An arginine at the start of a strand marked the binding site on Arabidopsis thaliana autophagy-related protein 8h. A leucine, a tyrosine and a glutamate from the starting antibody Fv all converged on it.

Target sequence: MGIVVKSFKDQFSSDERLKESNNIIAKYPDRIPVIIEKYSNADLPDMEKNKYLVPRDMTVGHFIHMLSKRMQLDPSKALFVFVHNTLPQTASRMDSLYNTFKEEDGFLYMCYSTEKTFG

Starting antibody: VH: QVQLVQSGAEVKKPGSSVKVSCKASGYTFTEHFLSWVRQAPGQGLEYLGIIYPGNGKANYNEKFKGRVTITADKSTSTAYMELSSLRSEDTAVYYCARGKSGSSDDEDYRSVWGQGTMVTVSS VL: DVVMTQSPLSLPVTLGQPASISCRSSQSLVEKGYDPLLYWFQQRPGQSPRRLIYEEDMLDSGVPDRFSGSGSGTDFTLKISRVEAEDVGVYYCMQATYPPRTFGQGTKLEIK

Co-folded model of the target and the binder:
Amino acid sequence: MGIVVKSFKDQFSSDERLKESNNIIAKYPDRIPVIIEKYSNADLPDMEKNKYLVPRDMTVGHFIHMLSKRMQLDPSKALFVFVHNTLPQTASRMDSLYNTFKEEDGFLYMCYSTEKTFG
Amino acid sequence: QVQLVQSGAEVKKPGSSVKVSCKASGYTFTEHFLSWVRQAPGQGLEYLGIIYPGNGKANYNEKFKGRVTITADKSTSTAYMELSSLRSEDTAVYYCARGKSGSSDDEDYRSVWGQGTMVTVSS
Amino acid sequence: DVVMTQSPLSLPVTLGQPASISCRSSQSLVEKGYDPLLYWFQQRPGQSPRRLIYEEDMLDSGVPDRFSGSGSGTDFTLKISRVEAEDVGVYYCMQATYPPRTFGQGTKLEIK
Repeated sequence: MGIVVKSFKDQFSSDERLKESNNIIAKYPDRIPVIIEKYSNADLPDMEKNKYLVPRDMTVGHFIHMLSKRMQLDPSKALFVFVHNTLPQTASRMDSLYNTFKEEDGFLYMCYSTEKTFG
Repeated sequence: QVQLVQSGAEVKKPGSSVKVSCKASGYTFTEHFLSWVRQAPGQGLEYLGIIYPGNGKANYNEKFKGRVTITADKSTSTAYMELSSLRSEDTAVYYCARGKSGSSDDEDYRSVWGQGTMVTVSS
Repeated sequence: DVVMTQSPLSLPVTLGQPASISCRSSQSLVEKGYDPLLYWFQQRPGQSPRRLIYEEDMLDSGVPDRFSGSGSGTDFTLKISRVEAEDVGVYYCMQATYPPRTFGQGTKLEIK
């Protein structure tokens, strides 16, 4: 059961996640810890890794470009990335999203889909 | 055009200090990290440290902690690296660099290096 | 500190032929499931270094697509599919996974 739908939060306790995010912020002042997971119904490849150390000054658009390249996404398919049911502007800085939307465990949670709508 | 322009070459005696400047233009200085790297003659690159000019916080390679100070002046868009207690081994070209992950289409996000500052330490 | 070891240290290449530069880290750059923070730089004769590749395999702005990066936890490769005269210079890898950031010793690419 957990293997098929095993999210980062399902794998680790909140205390473990907070300890990790605190260590990341201390170790990498120029990066933020991001968890990105597929929206369950998306017609997209599963990524082998869902944990990312993202440069604070990277834009959302640059991050999406990196994800698209790593998924070897067909150029005809658009990739949409969501945070808290919101489609962030591609010009937004990742550290701005982090400061606004990080959860109590210190991680920024995002999901990806082929569709512009969430839910 | 994004540029980093460094101060000129310096000749120093052992035990003294050097302060190299790095003036940024063409981007918002306070919004991007800036790092310092050196290259001894005939040798490779060595990382010194990084600063976020927006809050002035610096992080250092522990090898140089206690001898290196990295600062930023927001009003002049200029970063500084000061190295104290100079030794002959500190003879190198010192570079400032704005390294960031960027799109191929946006020059504001590309990596940029200063021209380098030769510091020679000799008695 | 993580030691980055490059090979070869000198790489003579015929124009138009491929080139490959290897970089090995003294420990795995995969930590707690995060991808390696590995970079490649080029330093042409008499110039400042320039970043070619960030985050293992992402081409920086203005870098020709004949350059590519790949790797695993300890072994990383920079490839040039067809070497051109402008590619002469020294190439460095750098890891940022474990502070402090550390560079390889460099690989000098020359046209033979």

Nothing here was measured: every structure and outcome was a prediction. Numbering runs sequentially along each chain, and antibody residues are always marked heavy or light, so unmarked residues are the target's. Each mutant was built on and compared with the baseline, the best design up to that point, and its swaps were discarded unless stated otherwise.

## Mutant 1: heavy H32F

Heavy H32, which hydrogen-bonded to target D57, became phenylalanine. The mutant was predicted to bind worse. The new ring only grazed D57, and heavy K100 lay near the like charge of R93. The aspartate probably suited a polar partner here.

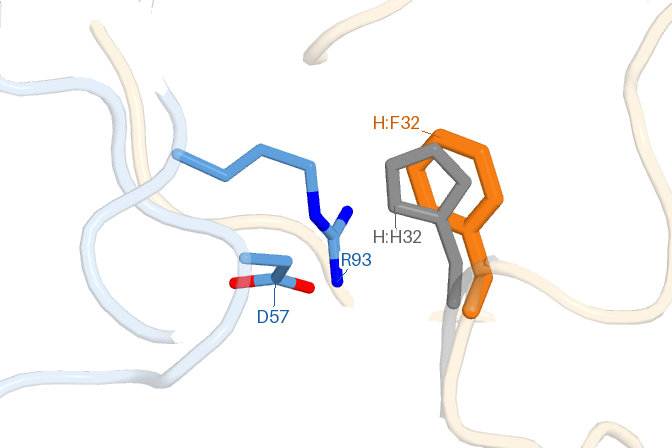
Heavy H32F with D57 and R93, showing the old side chain in gray, the new in orange and target residues in blue. These views use one predicted model apiece and draw its polar contacts as dashes; some don't hold up in repeat predictions, and the text doesn't count them.

## Mutant 2: heavy F33K, light T97F

Heavy F33K replaced a ring lying against target P29, D30 and R56, while light T97F replaced a threonine with a backbone hydrogen bond to Y28. The pair was far less likely to bind, by the model. No reliable pose emerged, so lost packing and added bulk both remained possible causes.

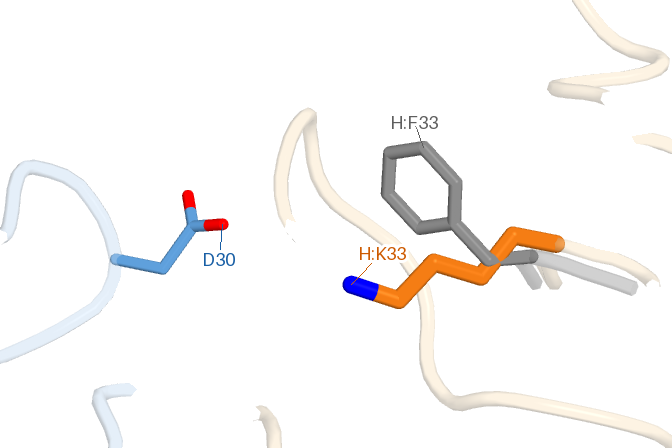
Heavy F33K near target D30, with the old binder overlaid on the new pose.

## Mutant 3: light Y98W

Light Y98W enlarged a ring that only brushed target K27. It underperformed in silico. Tryptophan made little contact with K27 or Y28, and heavy-chain contacts rearranged, with losses at P29 and D57. The bulk may have shifted the antibody without adding useful packing of its own.

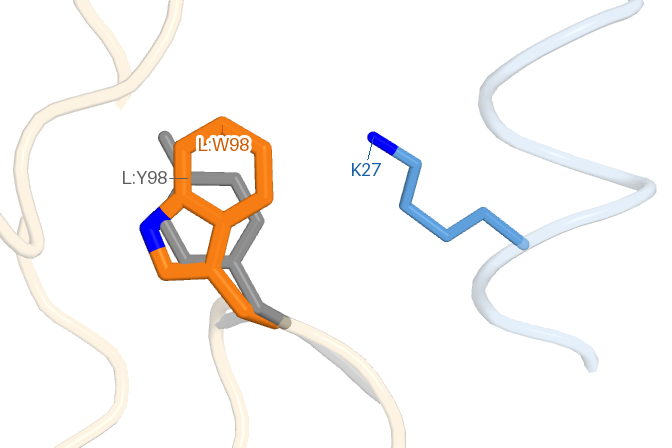
Light Y98W beside target K27.

## Mutant 4: heavy K100M

Heavy K100M removed a positive charge that skimmed target D57. The swap was expected to reduce affinity. Methionine found no lasting partner, and heavy H32 lost its hydrogen bond to D57, suggesting an indirect cost.

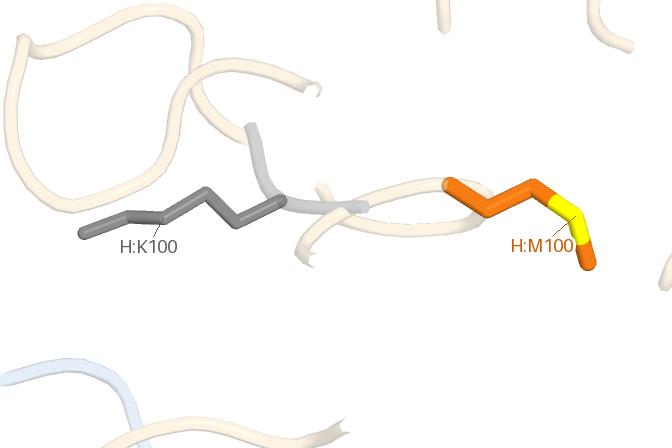
Heavy K100M, with the old binder overlaid on the new pose.

## Mutant 5: heavy E31N, light T97F

Heavy E31N and light T97F altered residues with backbone hydrogen bonds to target R93 and Y28, respectively. The mutant was predicted to bind far worse and could not be placed with confidence. Light T97F, shared with mutant 2, was a suspect but was never tested alone.

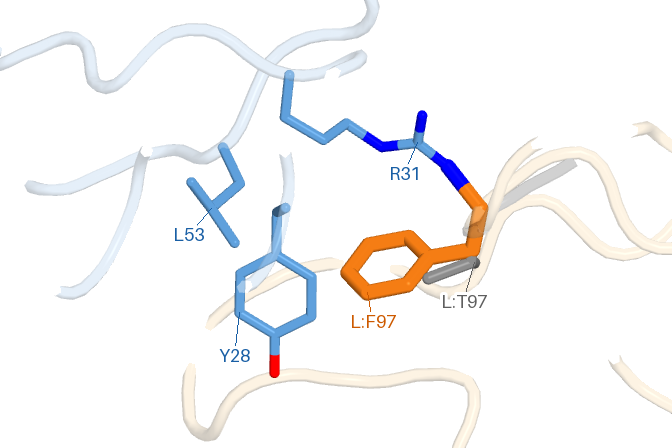
Light T97F with target Y28, R31 and L53, the old binder overlaid on the new pose.

## Mutant 6: heavy S103T, light G33D

Heavy S103T changed a serine grazing target H62, and light G33D a glycine grazing K49 and K51. Together they slightly underperformed in silico. Threonine hydrogen-bonded to H65 and aspartate made a backbone hydrogen bond to K49, but losses elsewhere at P29 and R70 may have outweighed these gains.

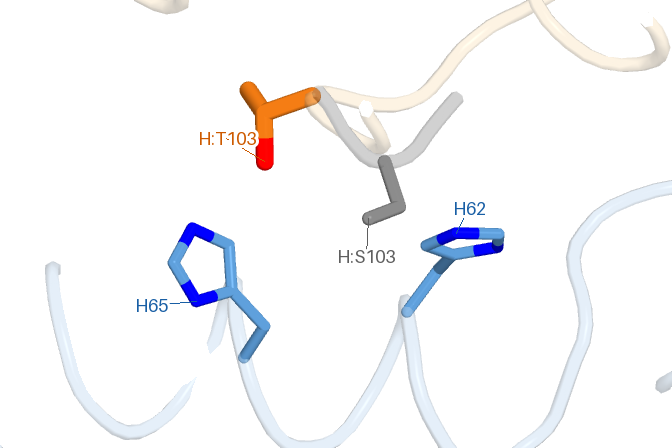
Heavy S103T with target H62 and H65.

## Mutant 7: light E31Y

Light E31, which formed a salt bridge with target K27 and a hydrogen bond to Y28, became tyrosine. This was expected to enhance affinity greatly, and the mutant became the baseline. The ring packed against I24 and K27. Lysine has a long hydrocarbon stem, and covering that nonpolar helix surface was apparently worth more than pairing with its charge.

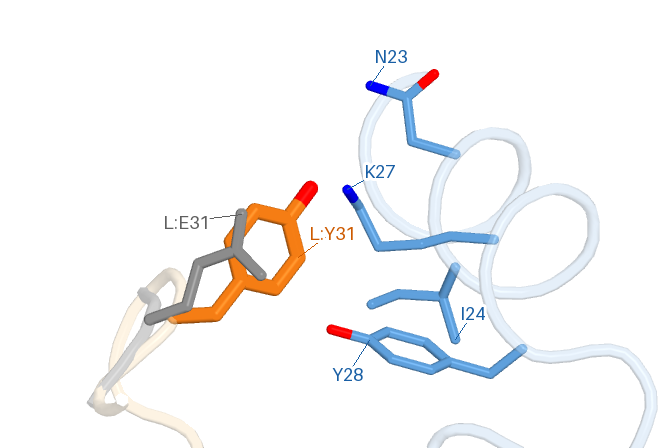
Light E31Y with target N23, I24, K27 and Y28.

## Mutant 8: light Y34M

Light Y34M replaced a tyrosine that hydrogen-bonded to target E20 and nestled among I24, K51, Y52 and L53. The swap was predicted to be very harmful, leaving no dependable pose. Flexible methionine probably could not substitute for a flat ring tipped with a hydroxyl.

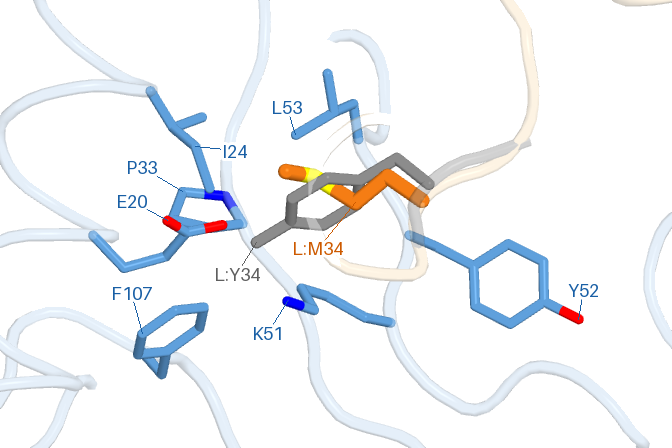
Light Y34M among target E20, I24, K51, Y52 and L53.

## Mutant 9: heavy S103H

Heavy S103H put a histidine where serine had hardly reached target H62. The mutant was predicted to bind slightly better and became the baseline. Histidine made a backbone hydrogen bond to H62, while heavy H32 and heavy S101 gained contacts with D57, so the benefit may have come from how the loop settled.

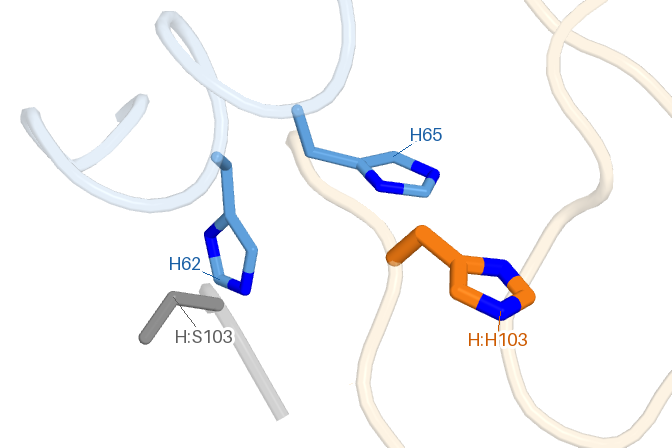
Heavy S103H with target H62 and H65, the old binder overlaid on the new pose.

## Mutant 10: heavy E31W, light M58E

Heavy E31W altered the backbone hydrogen-bonding partner of target R93, and light M58E charged a position packed against M66 and K69. Binding became far less likely, by the model. With the pose uncertain, contacts could not explain why.

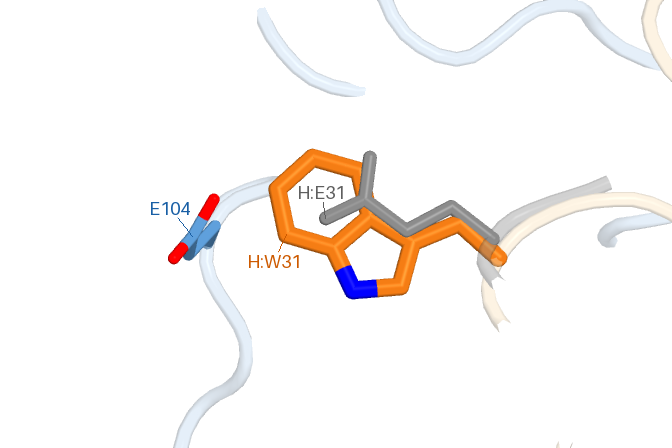
Heavy E31W near target E104, with the old binder overlaid on the new pose.

## Mutant 11: heavy K100L, light Y98H

Heavy K100L and light Y98H replaced residues in marginal contact with target D57 and K27, respectively. The pair slightly outperformed the baseline in silico and was kept. Histidine hydrogen-bonded to K27, a plausible source of the gain. Leucine, like methionine earlier, found no stable partner, though the two swaps' effects were not separated.

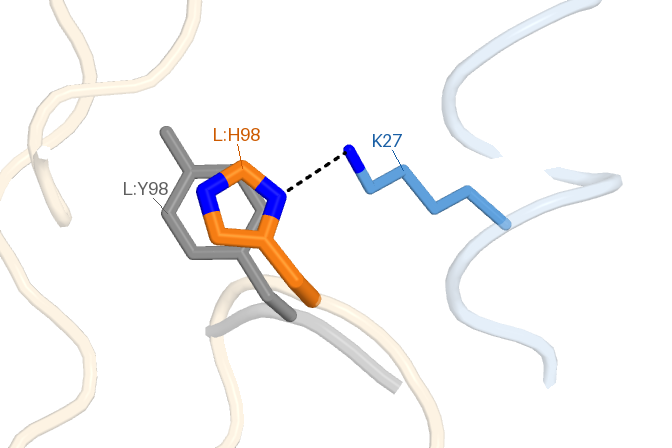
Light Y98H beside target K27.

## Mutant 12: heavy D108G

Heavy D108G removed an aspartate with no consistent target contact. It was predicted to be harmless but offered no gain, so the baseline stood. Glycine brushed H62, and new contacts from heavy Y109 perhaps balanced losses at H65 and K69.

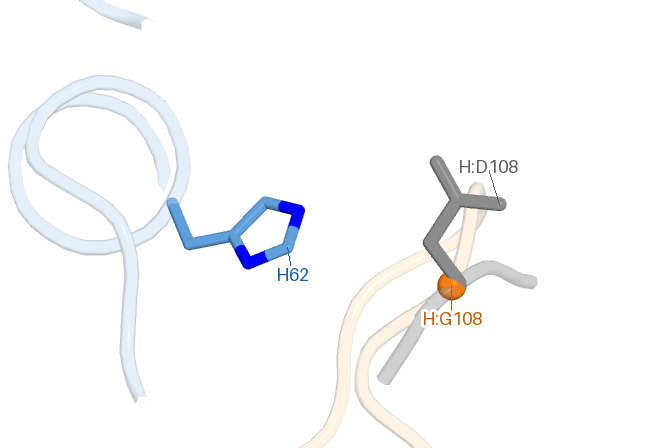
Heavy D108G beside target H62.

## Mutant 13: heavy F33I, heavy G102P

Heavy F33I replaced the ring now packed against target D30, R56 and D57, while heavy G102P stiffened a position skimming P55. The pair was expected to reduce affinity. Proline gained packing against M58 and H62. Isoleucine kept the backbone hydrogen bond to D57 but packed only against D30, suggesting that the ring's breadth mattered.

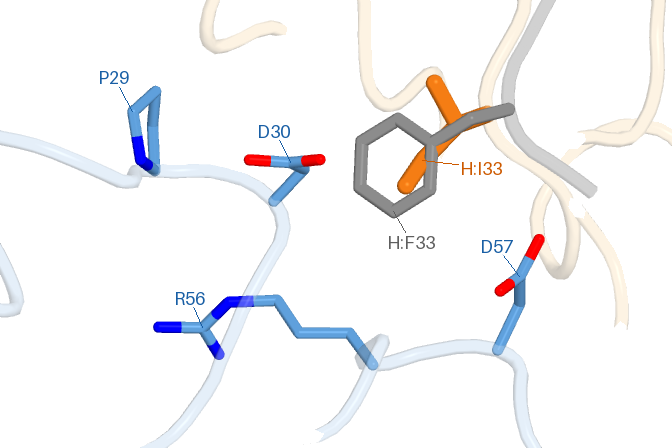
Heavy F33I with target P29, D30, R56 and D57.

## Mutant 14: heavy E107P, light R101P

Heavy E107P changed a residue without a steady target partner, and light R101P one salt-bridged to D30. The pair was predicted to be helpful and joined the baseline. Neither proline held a target contact, but heavy S101 and heavy H103 gained hydrogen bonds to R31 as light E55 lost its salt bridge there. Proline restricts the backbone, so one or both may have favored a better loop shape.

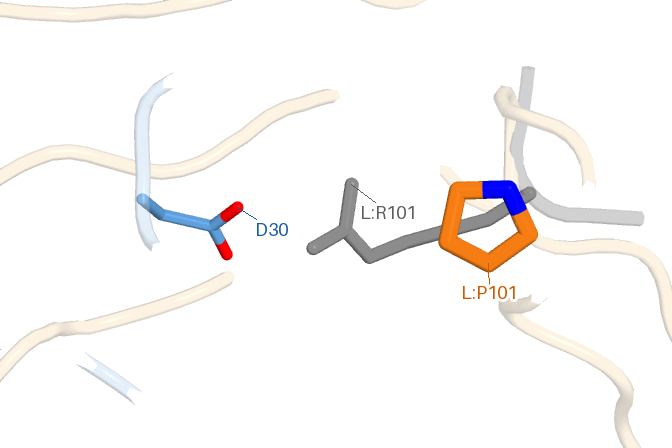
Light R101P beside target D30.

## Mutant 15: heavy F33I, light Y31R

Heavy F33I again removed the ring against target D30, R56 and D57, while light Y31R removed the one covering I24, K27 and Y28. The mutant was predicted to bind far worse. Isoleucine packed only against D57. Arginine hydrogen-bonded to Y28 but sat near the positive K27, so repulsion probably compounded the lost packing.

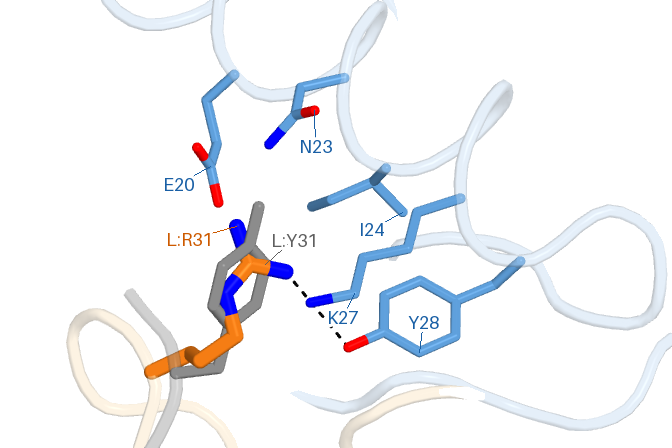
Light Y31R with target E20, N23, I24, K27 and Y28.

## Mutant 16: heavy Y52D, heavy H103S

Heavy Y52D replaced a tyrosine that packed against and hydrogen-bonded to target R93. Heavy H103S restored serine where histidine now touched R31, P55 and M58. Predicted binding was about unchanged, and the baseline stayed. Serine kept those contacts while aspartate scarcely reached R93, suggesting that neither ring was essential by this stage.

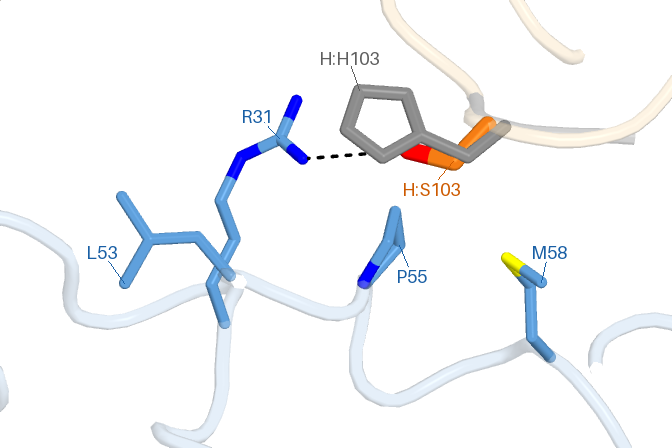
Heavy H103S with target R31, L53, P55 and M58.

## Mutant 17: light Y34P

Light Y34P replaced the tyrosine bonded to target E20 and seated among I24, K51, Y52 and L53. It underperformed severely in silico, with no trustworthy pose. As with methionine, losing the ring and hydroxyl was the likely cause, and proline may also have distorted the loop.

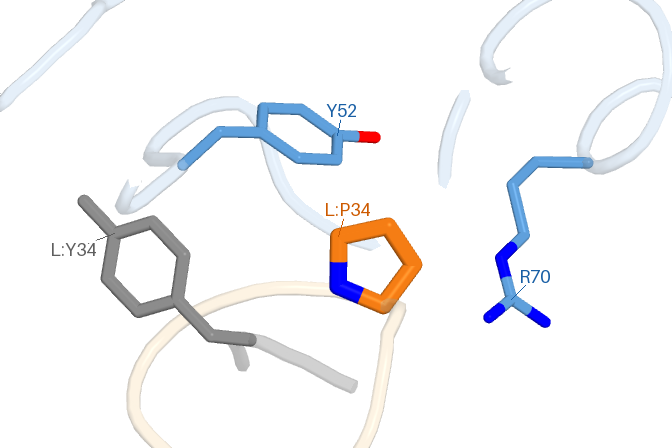
Light Y34P with target Y52 and R70, the old binder overlaid on the new pose.

## Mutant 18: heavy D105S, heavy Y109G

Heavy D105S removed an aspartate hydrogen-bonded to target H65 and salt-bridged to K69, and heavy Y109G removed a ring contacting D57, M58 and H62. The pair was expected to reduce affinity slightly. Serine only grazed H62, and glycine held no contact. Renewed contacts from heavy H32 and heavy I50 may have softened the loss.

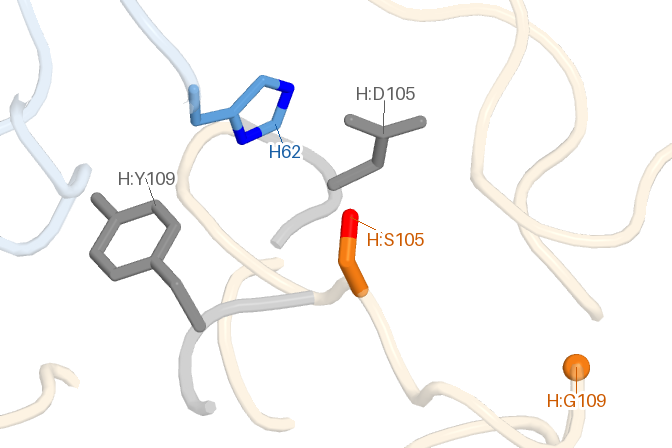
Heavy Y109G and heavy D105S near target H62, with the old binder overlaid on the new pose.

## The final design and its lessons

The best design was mutant 14, predicted to bind far better than the start. It carried light E31Y, light Y98H, light R101P, heavy K100L, heavy S103H and heavy E107P.

Final antibody: VH: QVQLVQSGAEVKKPGSSVKVSCKASGYTFTEHFLSWVRQAPGQGLEYLGIIYPGNGKANYNEKFKGRVTITADKSTSTAYMELSSLRSEDTAVYYCARGLSGHSDDPDYRSVWGQGTMVTVSS VL: DVVMTQSPLSLPVTLGQPASISCRSSQSLVYKGYDPLLYWFQQRPGQSPRRLIYEEDMLDSGVPDRFSGSGSGTDFTLKISRVEAEDVGVYYCMQATHPPPTFGQGTKLEIK

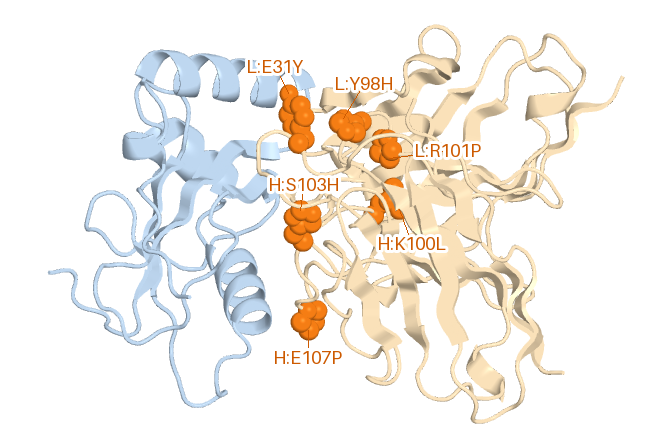
The final complex, with the target pale blue, the binder pale orange and side chains changed from the start as orange spheres.

Above all, the predictions favored aromatic rings in the first light-chain binding loop: light Y31 over target I24, K27 and Y28, and light Y34 between helix and strand, hydrogen-bonded to E20. Single swaps supported both. Paired swaps pointed less firmly to a broad ring at heavy 33 against D30, R56 and D57, a hydrogen-bonding partner for K27 at light 98, and proline at heavy 107, light 101 or both. In the final model, polar residues of the third heavy-chain binding loop met R31, H62 and H65, while acidic side chains paired with K69 and R70.

The predictions disfavored a charge at light 31, loss of the ring at light 34, phenylalanine at heavy 32 and tryptophan at light 98. Bulk at light 97, charge at light 58 and swaps at heavy 31 were suspect, though seen only in pairs. Overall, they favored preserving aromatic packing over preserving every salt bridge.